# Antibody substitutions at a cadherin domain of human Protocadherin Fat 4

The site on this cadherin domain of human Protocadherin Fat 4 poses a problem of mixed chemistry. It consists largely of β-strands, where glutamines, hydroxyl groups and a glutamate lie beside exposed leucines. An antibody must cover the nonpolar surface while replacing the hydrogen bonds that the polar groups otherwise make with water.

Target sequence: GSSHYQAGVPEDAVVGSSVLQVAAADADEGTNADIRYRLQDEGTPFQMDPETGLITVREPLDFEARRQYSLTVQAMDRGVPSLTGRAEALIQLLDVNDNDPVV

Starting antibody Fv: VH: QVQLVQSGAEVKKPGASVKVSCKAFGYTFTDSFIHWVRQAPGQGLEWVGWILPILGETNYAQKFQGRVTMTRDTSISTAYMELSRLRSDDTAVYYCARAHQQEPPLDIWGQGTMVTVSS VL: DIQMTQSPSSVSASVGDRVTIACRASESIKDNLNWYQQRPGKAPQLLIYAADDLESGVPSRFSGSGSGTDFTLTINSLQPEDFATYYCQQARLNPWTFGGGTKLEIK

The two are predicted to dock like this:
């Protein structure tokens, strides 16, 4: 199967905040190191850097609207046109405290 | 030699609370989730929830919301699960298990802690 | 919540047999499916993750297959140490949920 990741991200994370780094599996995908990453899911508050595999926040998060996201990432080996890898990421939004007094 | 070592068996009366510990060895405790899973005698596995030790974030199955509290002490690499207002149907073996942020999920399990609730 | 249905609930087999255990999810879980083995009196142990990847140290007679809603664990050439209860588990969404288990007994 695919690689699997889990991460928590505070609901008050600012746009641009790092969420999860997807690692390339070059040893398992062949001899080419030129990997491109793509997020399959649409309409989520996350984006993915196609060069680095870093998932970041794209728009403000709302824990009350949706508490978790199951995302699919494609890793494409451009040096071997038919090769693609896949990763699954479970992202949990963490309820941080605009509703919980912090001392 | 990664392992999780749990506290010993407990016998409780209905209405009491129990707190089970789970001490981690051989890996960086704060980098992984600790999940709690229980198994009633002769029954299957039931997920209770998880804690992510770095900030102490938790997520509980709705069945246990309001009765379970998961905590940790990062200075001794130990996670805890406390279950309150015990009933006889809470009698089970309670397991802690590690899930990495990067696979595989429940790859290391504690030996289990039997909690018996009897009137 | 995603419900996981496992079948059969028990199976009797002989050493050397091929055994297949089925697991069905109530909605697609893609390849987010793990298999665990639990010997009597012991904690569960991870066998297979991501539907078909063997955990380190698991014998190659174990294999997993499936995607979406229908998954299978196969044990080729059953050995005496394989008599145990087997559980599938979805890891796509919390709460994580387990199948009801399949008890594998020696005939």
């Amino acid at each position: 199967g695919s690689s699997h990741y889990q991460a928590g991200v505070p609901e008050d994370a600012v746009v641009g905040s790092s969420v999860l780094q997807v690692a390339a599996a070059d040893a398992d995908e062949g001899t080419n190191a030129d990997i491109r990453y793509r997020l399959q899911d649409e309409g989520t508050p996350f984006q993915m850097d196609p060069e680095t595999g870093l998932i970041t926040v794209r728009e403000p998060l709302d824990f009350e609207a949706r508490r978790q996201y199951s995302l699919t990432v494609q890793a494409m080996d451009r040096g071997v046109p038919s090769l693609t890898g896949r990763a699954e990421a479970l992202i949990q939004l963490l309820d941080v405290n605009d509703n919980d007094p912090v001392v | 030699q990664v392992q999780l070592v749990q506290s010993g068996a407990e016998v409780k009366k209905p209405g009491a609370s129990v707190k089970v510990s789970c001490k981690a060895f051989g890996y960086t405790f704060t980098d992984s989730f600790i999940h709690w899973v229980r198994q009633a005698p002769g029954q299957g596995l039931e997920w209770v929830g998880w804690i992510l030790p770095i900030l102490g974030e938790t997520n509980y199955a709705q069945k246990f919301q309001g009765r379970v509290t998961m905590t940790r002490d990062t200075s001794i690499s130990t996670a805890y699960m406390e279950l309150s207002r015990l009933r006889s149907d809470d009698t089970a073996v309670y397991y802690c298990a590690r899930a990495h942020q990067q696979e595989p999920p429940l790859d290391i399990w504690g030996q289990g802690t039997m909690v018996t609730v009897s009137s | 919540d995603i419900q996981m249905t496992q079948s059969p609930s028990s199976v009797s087999a002989s050493v050397g047999d091929r055994v297949t255990i089925a697991c069905r999810a109530s909605e697609s879980i893609k390849d987010n499916l793990n298999w665990y083995q639990q010997r009597p009196g012991k904690a569960p142990q991870l066998l297979i993750y991501a539907a078909d990847d063997l955990e380190s140290g698991v014998p190659s007679r174990f294999s997993g297959s499936g995607s979406g809603t229908d998954f299978t664990l196969t044990i080729n050439s059953l050995q005496p140490e394989d008599f145990a209860t087997y559980y599938c588990q979805q890891a796509r969404l919390n709460p994580w949920t387990f199948g009801g288990g399949t008890k594998l007994e020696i005939k």

All structures and effects on binding are a prediction model's estimates, presumably reasonable but not measured. The prefixes H: and L: mark the antibody's heavy and light chains, and unprefixed residues belong to the target. Numbering is sequential along each chain. Each design is built from and compared with the current lead, initially the starting Fv.

## 1. H:F33H/L:A50Q

H:F33H/L:A50Q gives a large predicted loss. In the current lead, H:F33 in CDR-H1 rests against Q6, and L:A50 in CDR-L2 against G1. The variant cannot be placed reliably, so added polarity at the first position and crowding at the second both remain possible causes.

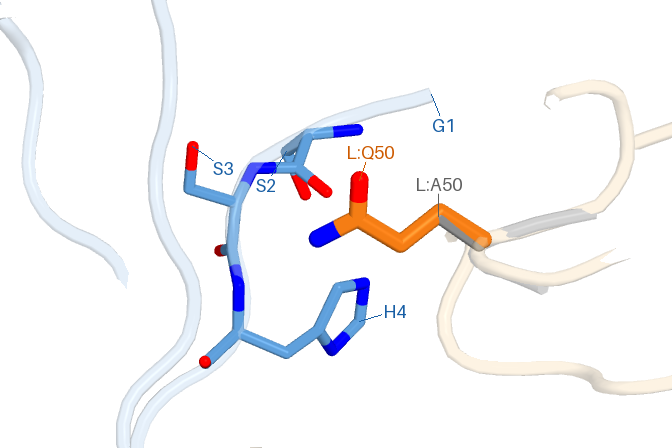
L:A50Q, overlaid on the earlier design's pose near G1, S2, S3 and H4, with the old side chain gray, the new one orange and target residues blue. The close-ups each come from a single predicted structure, whose polar contacts are dashed; the discussion ignores those that don't recur across predictions.

## 2. L:D52S

With L:D52S in CDR-L2, computed binding goes down. The aspartate hydrogen-bonds to the backbone of G1, whereas the serine variant has no dependable binding geometry. A shorter, neutral side chain may hold the start of the target chain less well.

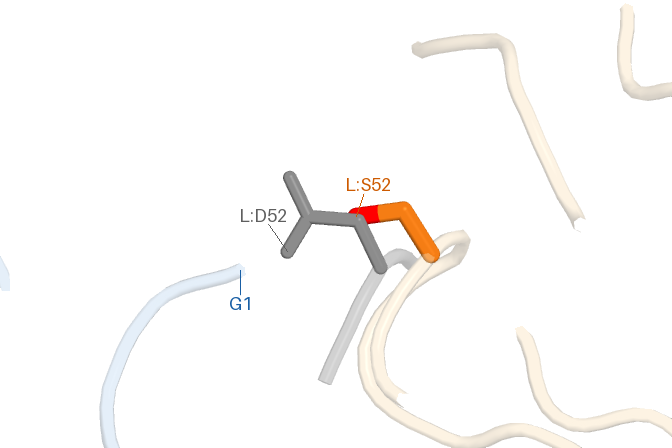
L:D52S beside target G1.

## 3. L:N94L

L:N94L in CDR-L3 ranks about level with the current lead and is not kept. The backbone hydrogen bond to Q68 survives, while nonpolar contact replaces the hydrogen bond to Q92. Elsewhere, H:E103 loses its contact with S3 and a hydrogen bond to the H4 backbone. Q92 apparently accepts either kind of partner.

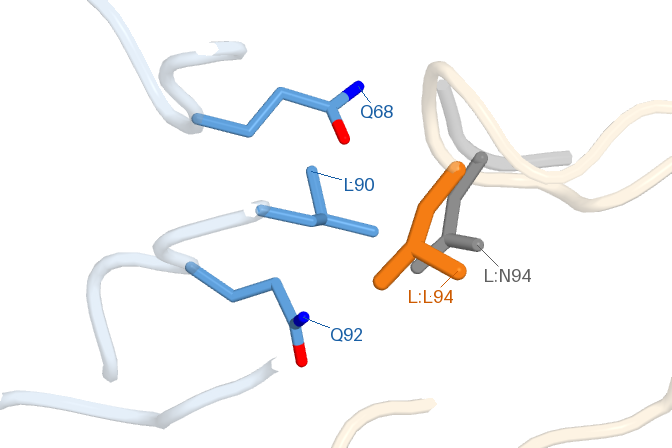
L:N94L with target Q68, L90 and Q92.

## 4. L:D31P/L:N32E

The CDR-L1 pair L:D31P/L:N32E underperforms heavily in silico. L:D31 normally hydrogen-bonds to S2 and H4, and L:N32 bonds to H4 while touching E88. No trustworthy complex emerges for the variant. Proline removes hydrogen-bonding groups and glutamate brings negative charge toward E88, so either could be responsible.

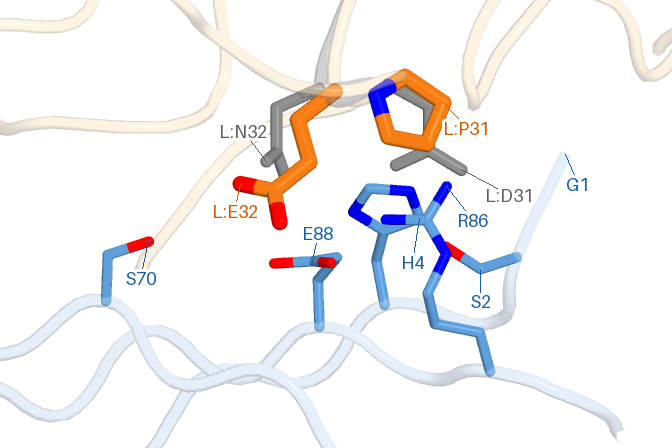
L:D31P/L:N32E, overlaid on the earlier design's pose near S2, H4 and E88.

## 5. H:F33W

H:F33W strengthens the modelled interaction and becomes the current lead. Phenylalanine at this CDR-H1 position reaches only Q6, but tryptophan also covers A7, G8 and Q92. The gain belongs to this substitution alone, probably because the larger indole spans more of the strand surface.

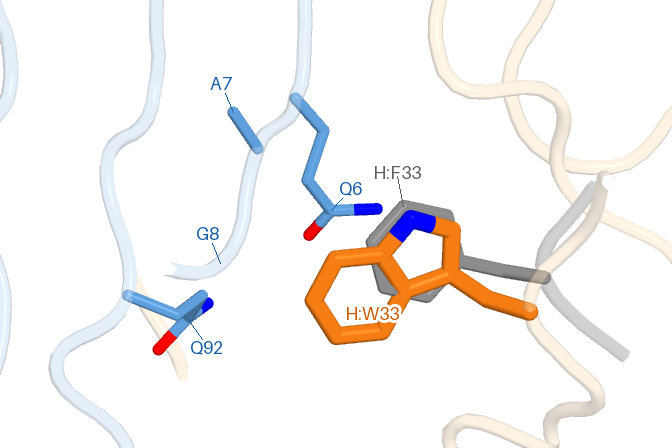
H:F33W with target Q6, A7, G8 and Q92.

## 6. L:N32Y/L:N94Q

L:N32Y/L:N94Q ranks worse. Tyrosine lies against H4 and E88 but lacks the asparagine's hydrogen bond to H4, while L:Q94 preserves the bonds to Q68 and Q92. Nearby, L:K30 gains hydrogen bonds to S70 as L:R92 loses packing there. The missing H4 bond is a plausible cause, although neither substitution is isolated.

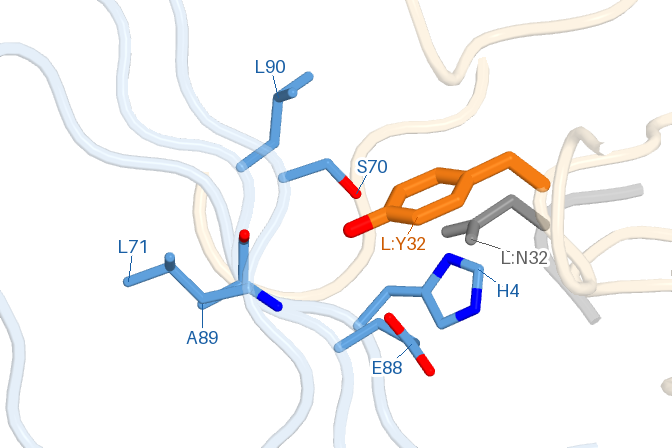
L:N32Y among target H4, S70, E88 and L90.

## 7. H:W50T/L:L93M

Computed binding falls sharply with H:W50T/L:L93M. In the current lead, H:W50 in CDR-H2 meets Q92 and L:L93 in CDR-L3 meets Q68. The variant's placement is uncertain. Threonine probably leaves the indole's space unfilled, though the more flexible methionine may also contribute.

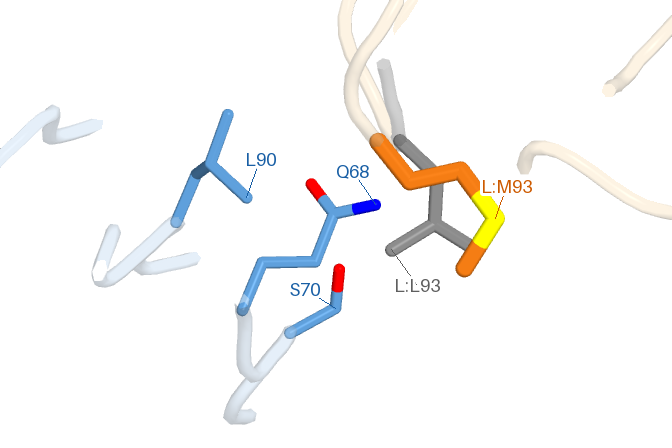
L:L93M near target Q68, S70 and L90.

## 8. L:K30R/L:N94Y

L:K30R/L:N94Y yields a predicted gain, and both substitutions are carried forward. Arginine in CDR-L1 retains the lysine's salt bridge to E88 and hydrogen bond to T72, and its broad guanidinium group also reaches S70. Tyrosine keeps the backbone bond to Q68, trades the Q92 hydrogen bond for one to Q6, and lies across L90 and Q92.

The heavy chain adds hydrogen bonds from H:N59 to Q92, the H:H100 backbone to Q6 and H:Q102 to Y5, while H:W33 loses G8 and Q92. Both new side chains seem suited to linking neighbouring strands, but their contributions cannot be separated.

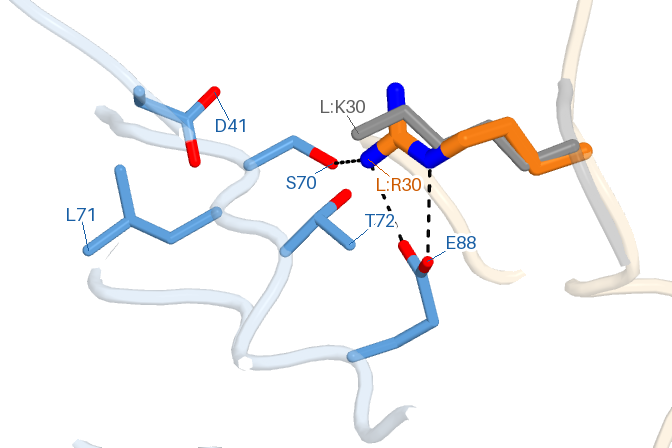
L:K30R with target S70, T72 and E88.

## 9. L:N32H/L:Y94S

The modelled interaction gets much weaker with L:N32H/L:Y94S. Histidine reproduces the asparagine's contacts with H4 and E88. L:S94 keeps the Q68 backbone bond and hydrogen-bonds to Q92, but gives up the Q6 bond and the ring's coverage of L90 and Q92. The heavy-chain bonds gained in design 8 also disappear. These changes point toward loss of the tyrosine, without clearing the histidine.

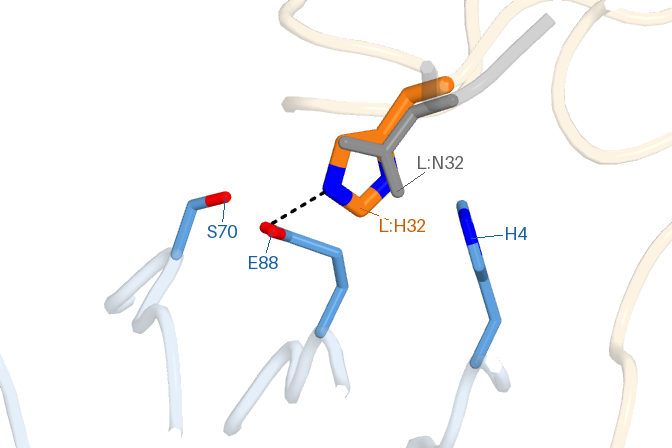
L:N32H beside target H4, S70 and E88.

## 10. H:P104V/L:D31H

H:P104V/L:D31H ranks far worse. H:P104 in CDR-H3 has no persistent target contact, whereas L:D31 bonds to S2 and H4 despite lying near the like-charged E88. The variant gives no reliable structure of the complex. The aspartate's bonds may outweigh that repulsion, or the proline may maintain the shape of its loop.

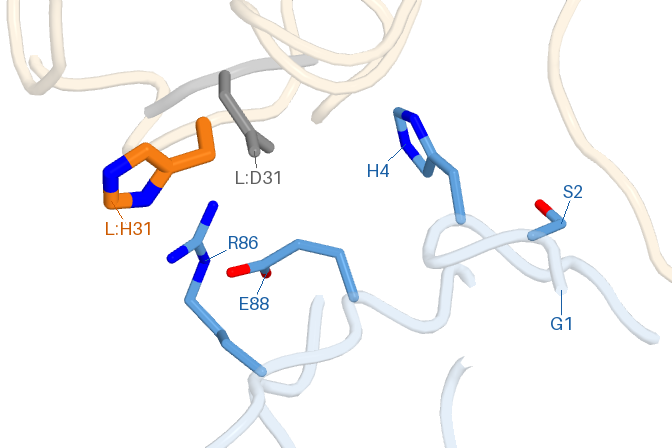
L:D31H near target S2, H4, R86 and E88.

## 11. L:R92E

The charge reversal L:R92E in CDR-L3 produces a predicted loss. Glutamate still hydrogen-bonds to S70, but places negative charge close to E88. L:N32 also loses packing against E88, as does L:W96 against L90. Since the S70 bond persists, repulsion is the likely explanation.

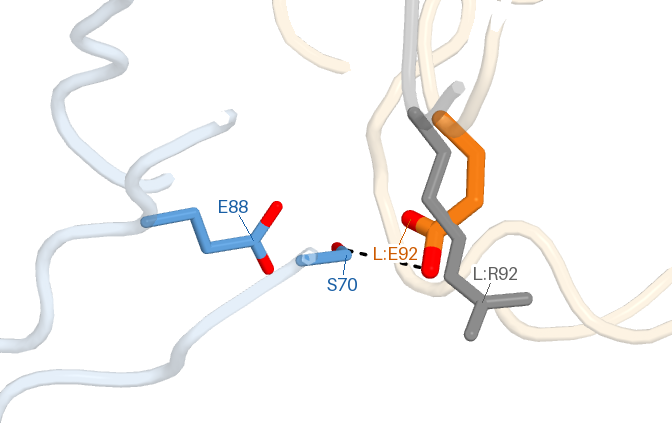
L:R92E with target S70 and E88.

## 12. H:Q101I/H:P104N

H:Q101I/H:P104N in CDR-H3 underperforms in silico. H:Q101 pairs its backbone with that of Q6 and contacts L20. Isoleucine only grazes Q6, and the new asparagine makes marginal contact with H4 and Q6. The backbone pairing moves to H:Q102 and L:Y94 gains packing against Q6, but the heavy-chain bonds from design 8 are lost. This suggests a less favorable loop arrangement, which either substitution could cause.

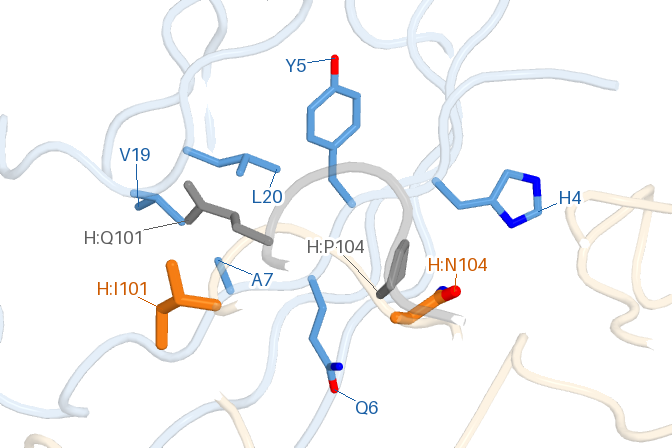
H:Q101I/H:P104N alongside target H4, Y5, Q6 and L20.

## 13. H:P104R/L:Y94L

With H:P104R/L:Y94L, computed binding drops steeply. The new contacts cannot be assigned with confidence. Leucine cannot supply the tyrosine's hydrogen bond to Q6, and arginine puts bulk and charge where proline makes no lasting contact. Leucine roughly matches asparagine in design 3, so the size of this loss may also reflect the heavy-chain change.

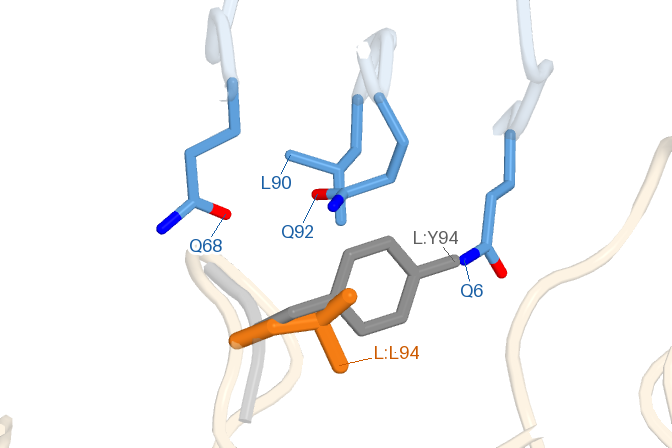
L:Y94L with target Q6, Q68, L90 and Q92.

## 14. H:E57N/H:E103Y

H:E57N/H:E103Y outperforms the current lead in silico and replaces it. Asparagine in CDR-H2 keeps the contact with target L94 and adds hydrogen bonds to N99 and the D95 backbone. A neutral amide plausibly suits the neighbourhood of D95 and D98 better than a carboxylate.

In CDR-H3, tyrosine only brushes H4, giving up the glutamate's S3 contact and bonds to the H4 backbone. H:W33 regains G8 and Q92, while the heavy-chain bonds from design 8 vanish, so they appear dispensable. The contacts favor H:N57 as the explanation, but no design tests it alone.

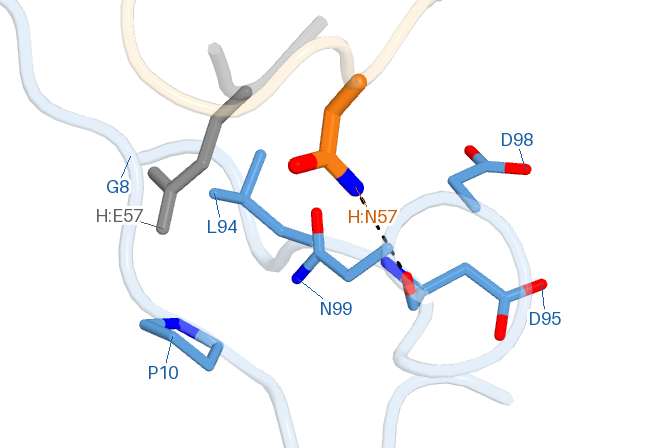
H:E57N near target L94, D95, D98 and N99.

## 15. L:R30K/L:N32F

L:R30K/L:N32F weakens the modelled interaction. Lysine retains the bonds to S70 and T72 and the salt bridge, but loses close packing with E88. Phenylalanine touches H4, E88 and L90, yet cannot form the asparagine's hydrogen bonds to H4 and E88. Contacts of L:L93 with S70 and L:Y94 with L90 also lapse. As in design 6, a ring may leave polar partners unsatisfied, though the lysine could share the cost.

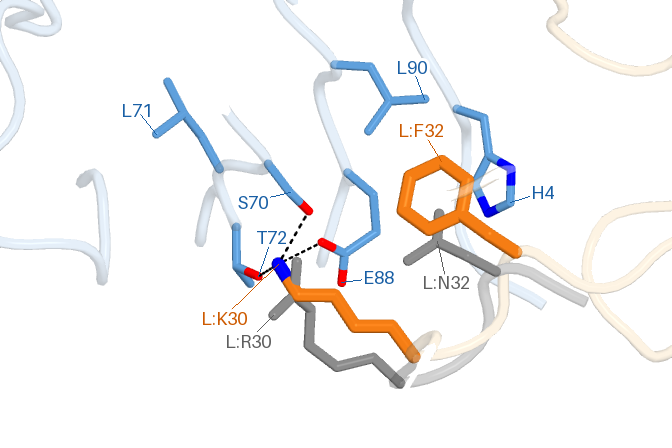
L:R30K/L:N32F among target H4, S70, T72, E88 and L90.

## 16. H:Q102N

H:Q102N leaves computed binding essentially unchanged, and the current lead stays. Both amides lie against Y5, and H:P104 gains contact with that ring. This CDR-H3 position seems to tolerate a side chain one methylene shorter.

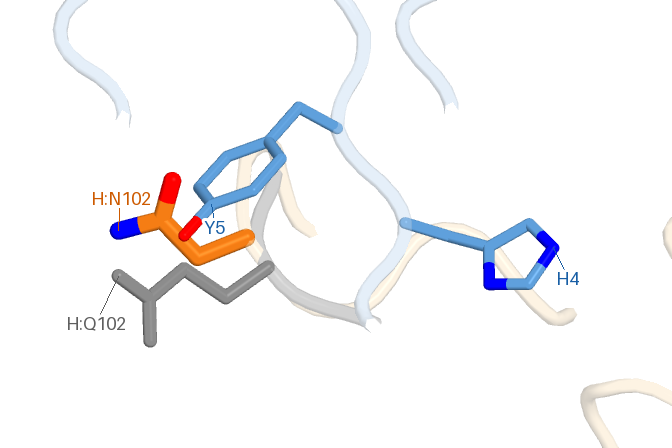
H:Q102N beside target H4 and Y5.

## 17. H:Q101S

H:Q101S ranks about the same and is not adopted. In the current lead, this CDR-H3 glutamine only skims H4, Y5, Q6 and L20. Serine restores backbone pairing with Q6, and the contacts do not explain why this brings no predicted gain.

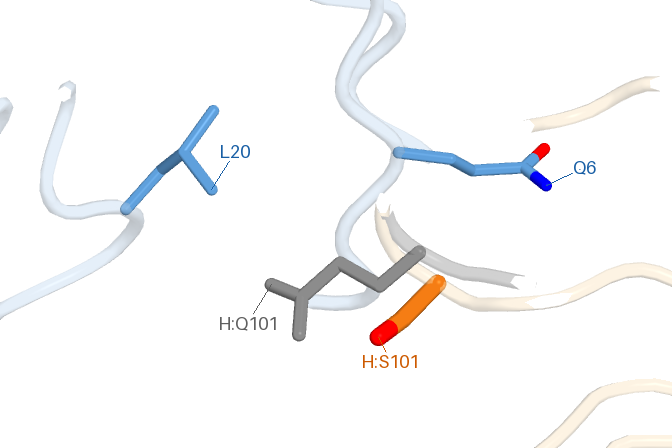
H:Q101S with target Q6 and L20.

## The final design and what the predictions favor

Design 14 is the best overall. It carries H:F33W/H:E57N/H:E103Y/L:K30R/L:N94Y, ranks far better than the start in silico and has a confidently predicted interface.

Final sequence: VH: QVQLVQSGAEVKKPGASVKVSCKAFGYTFTDSWIHWVRQAPGQGLEWVGWILPILGNTNYAQKFQGRVTMTRDTSISTAYMELSRLRSDDTAVYYCARAHQQYPPLDIWGQGTMVTVSS VL: DIQMTQSPSSVSASVGDRVTIACRASESIRDNLNWYQQRPGKAPQLLIYAADDLESGVPSRFSGSGSGTDFTLTINSLQPEDFATYYCQQARLYPWTFGGGTKLEIK

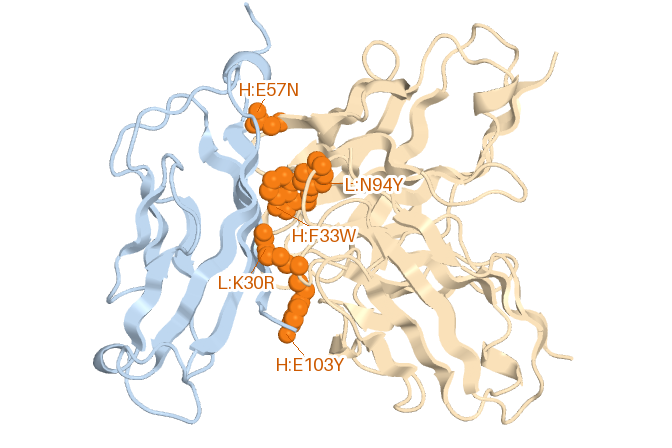
The whole final complex, with the target pale blue, the antibody pale orange and side chains that differ from the start as orange spheres.

The predictions favor large aromatic side chains over the strand surface around Q6, L90 and Q92. H:W33 has the clearest support, while the evidence for H:W50 and L:Y94 comes from paired substitutions. Toward D95 and N99, they favor a neutral hydrogen-bonding residue such as H:N57.

Around H4, S70, T72 and E88, the preferred partners are polar: positive L:R30 and L:R92, and the compact amide of L:N32. At the start of the target chain, L:D31, L:D52 and L:D53 supply hydrogen bonds, with the small L:A50 alongside. H:Q101 and H:Q102 tolerate smaller polar replacements.

The predictions argue against adding negative charge near E88 or removing the carboxylate of L:D52. Every design that shrinks H:W50 or L:Y94, or replaces L:D31, L:N32 or H:P104, also ranks lower, although each includes a second substitution that may share the blame.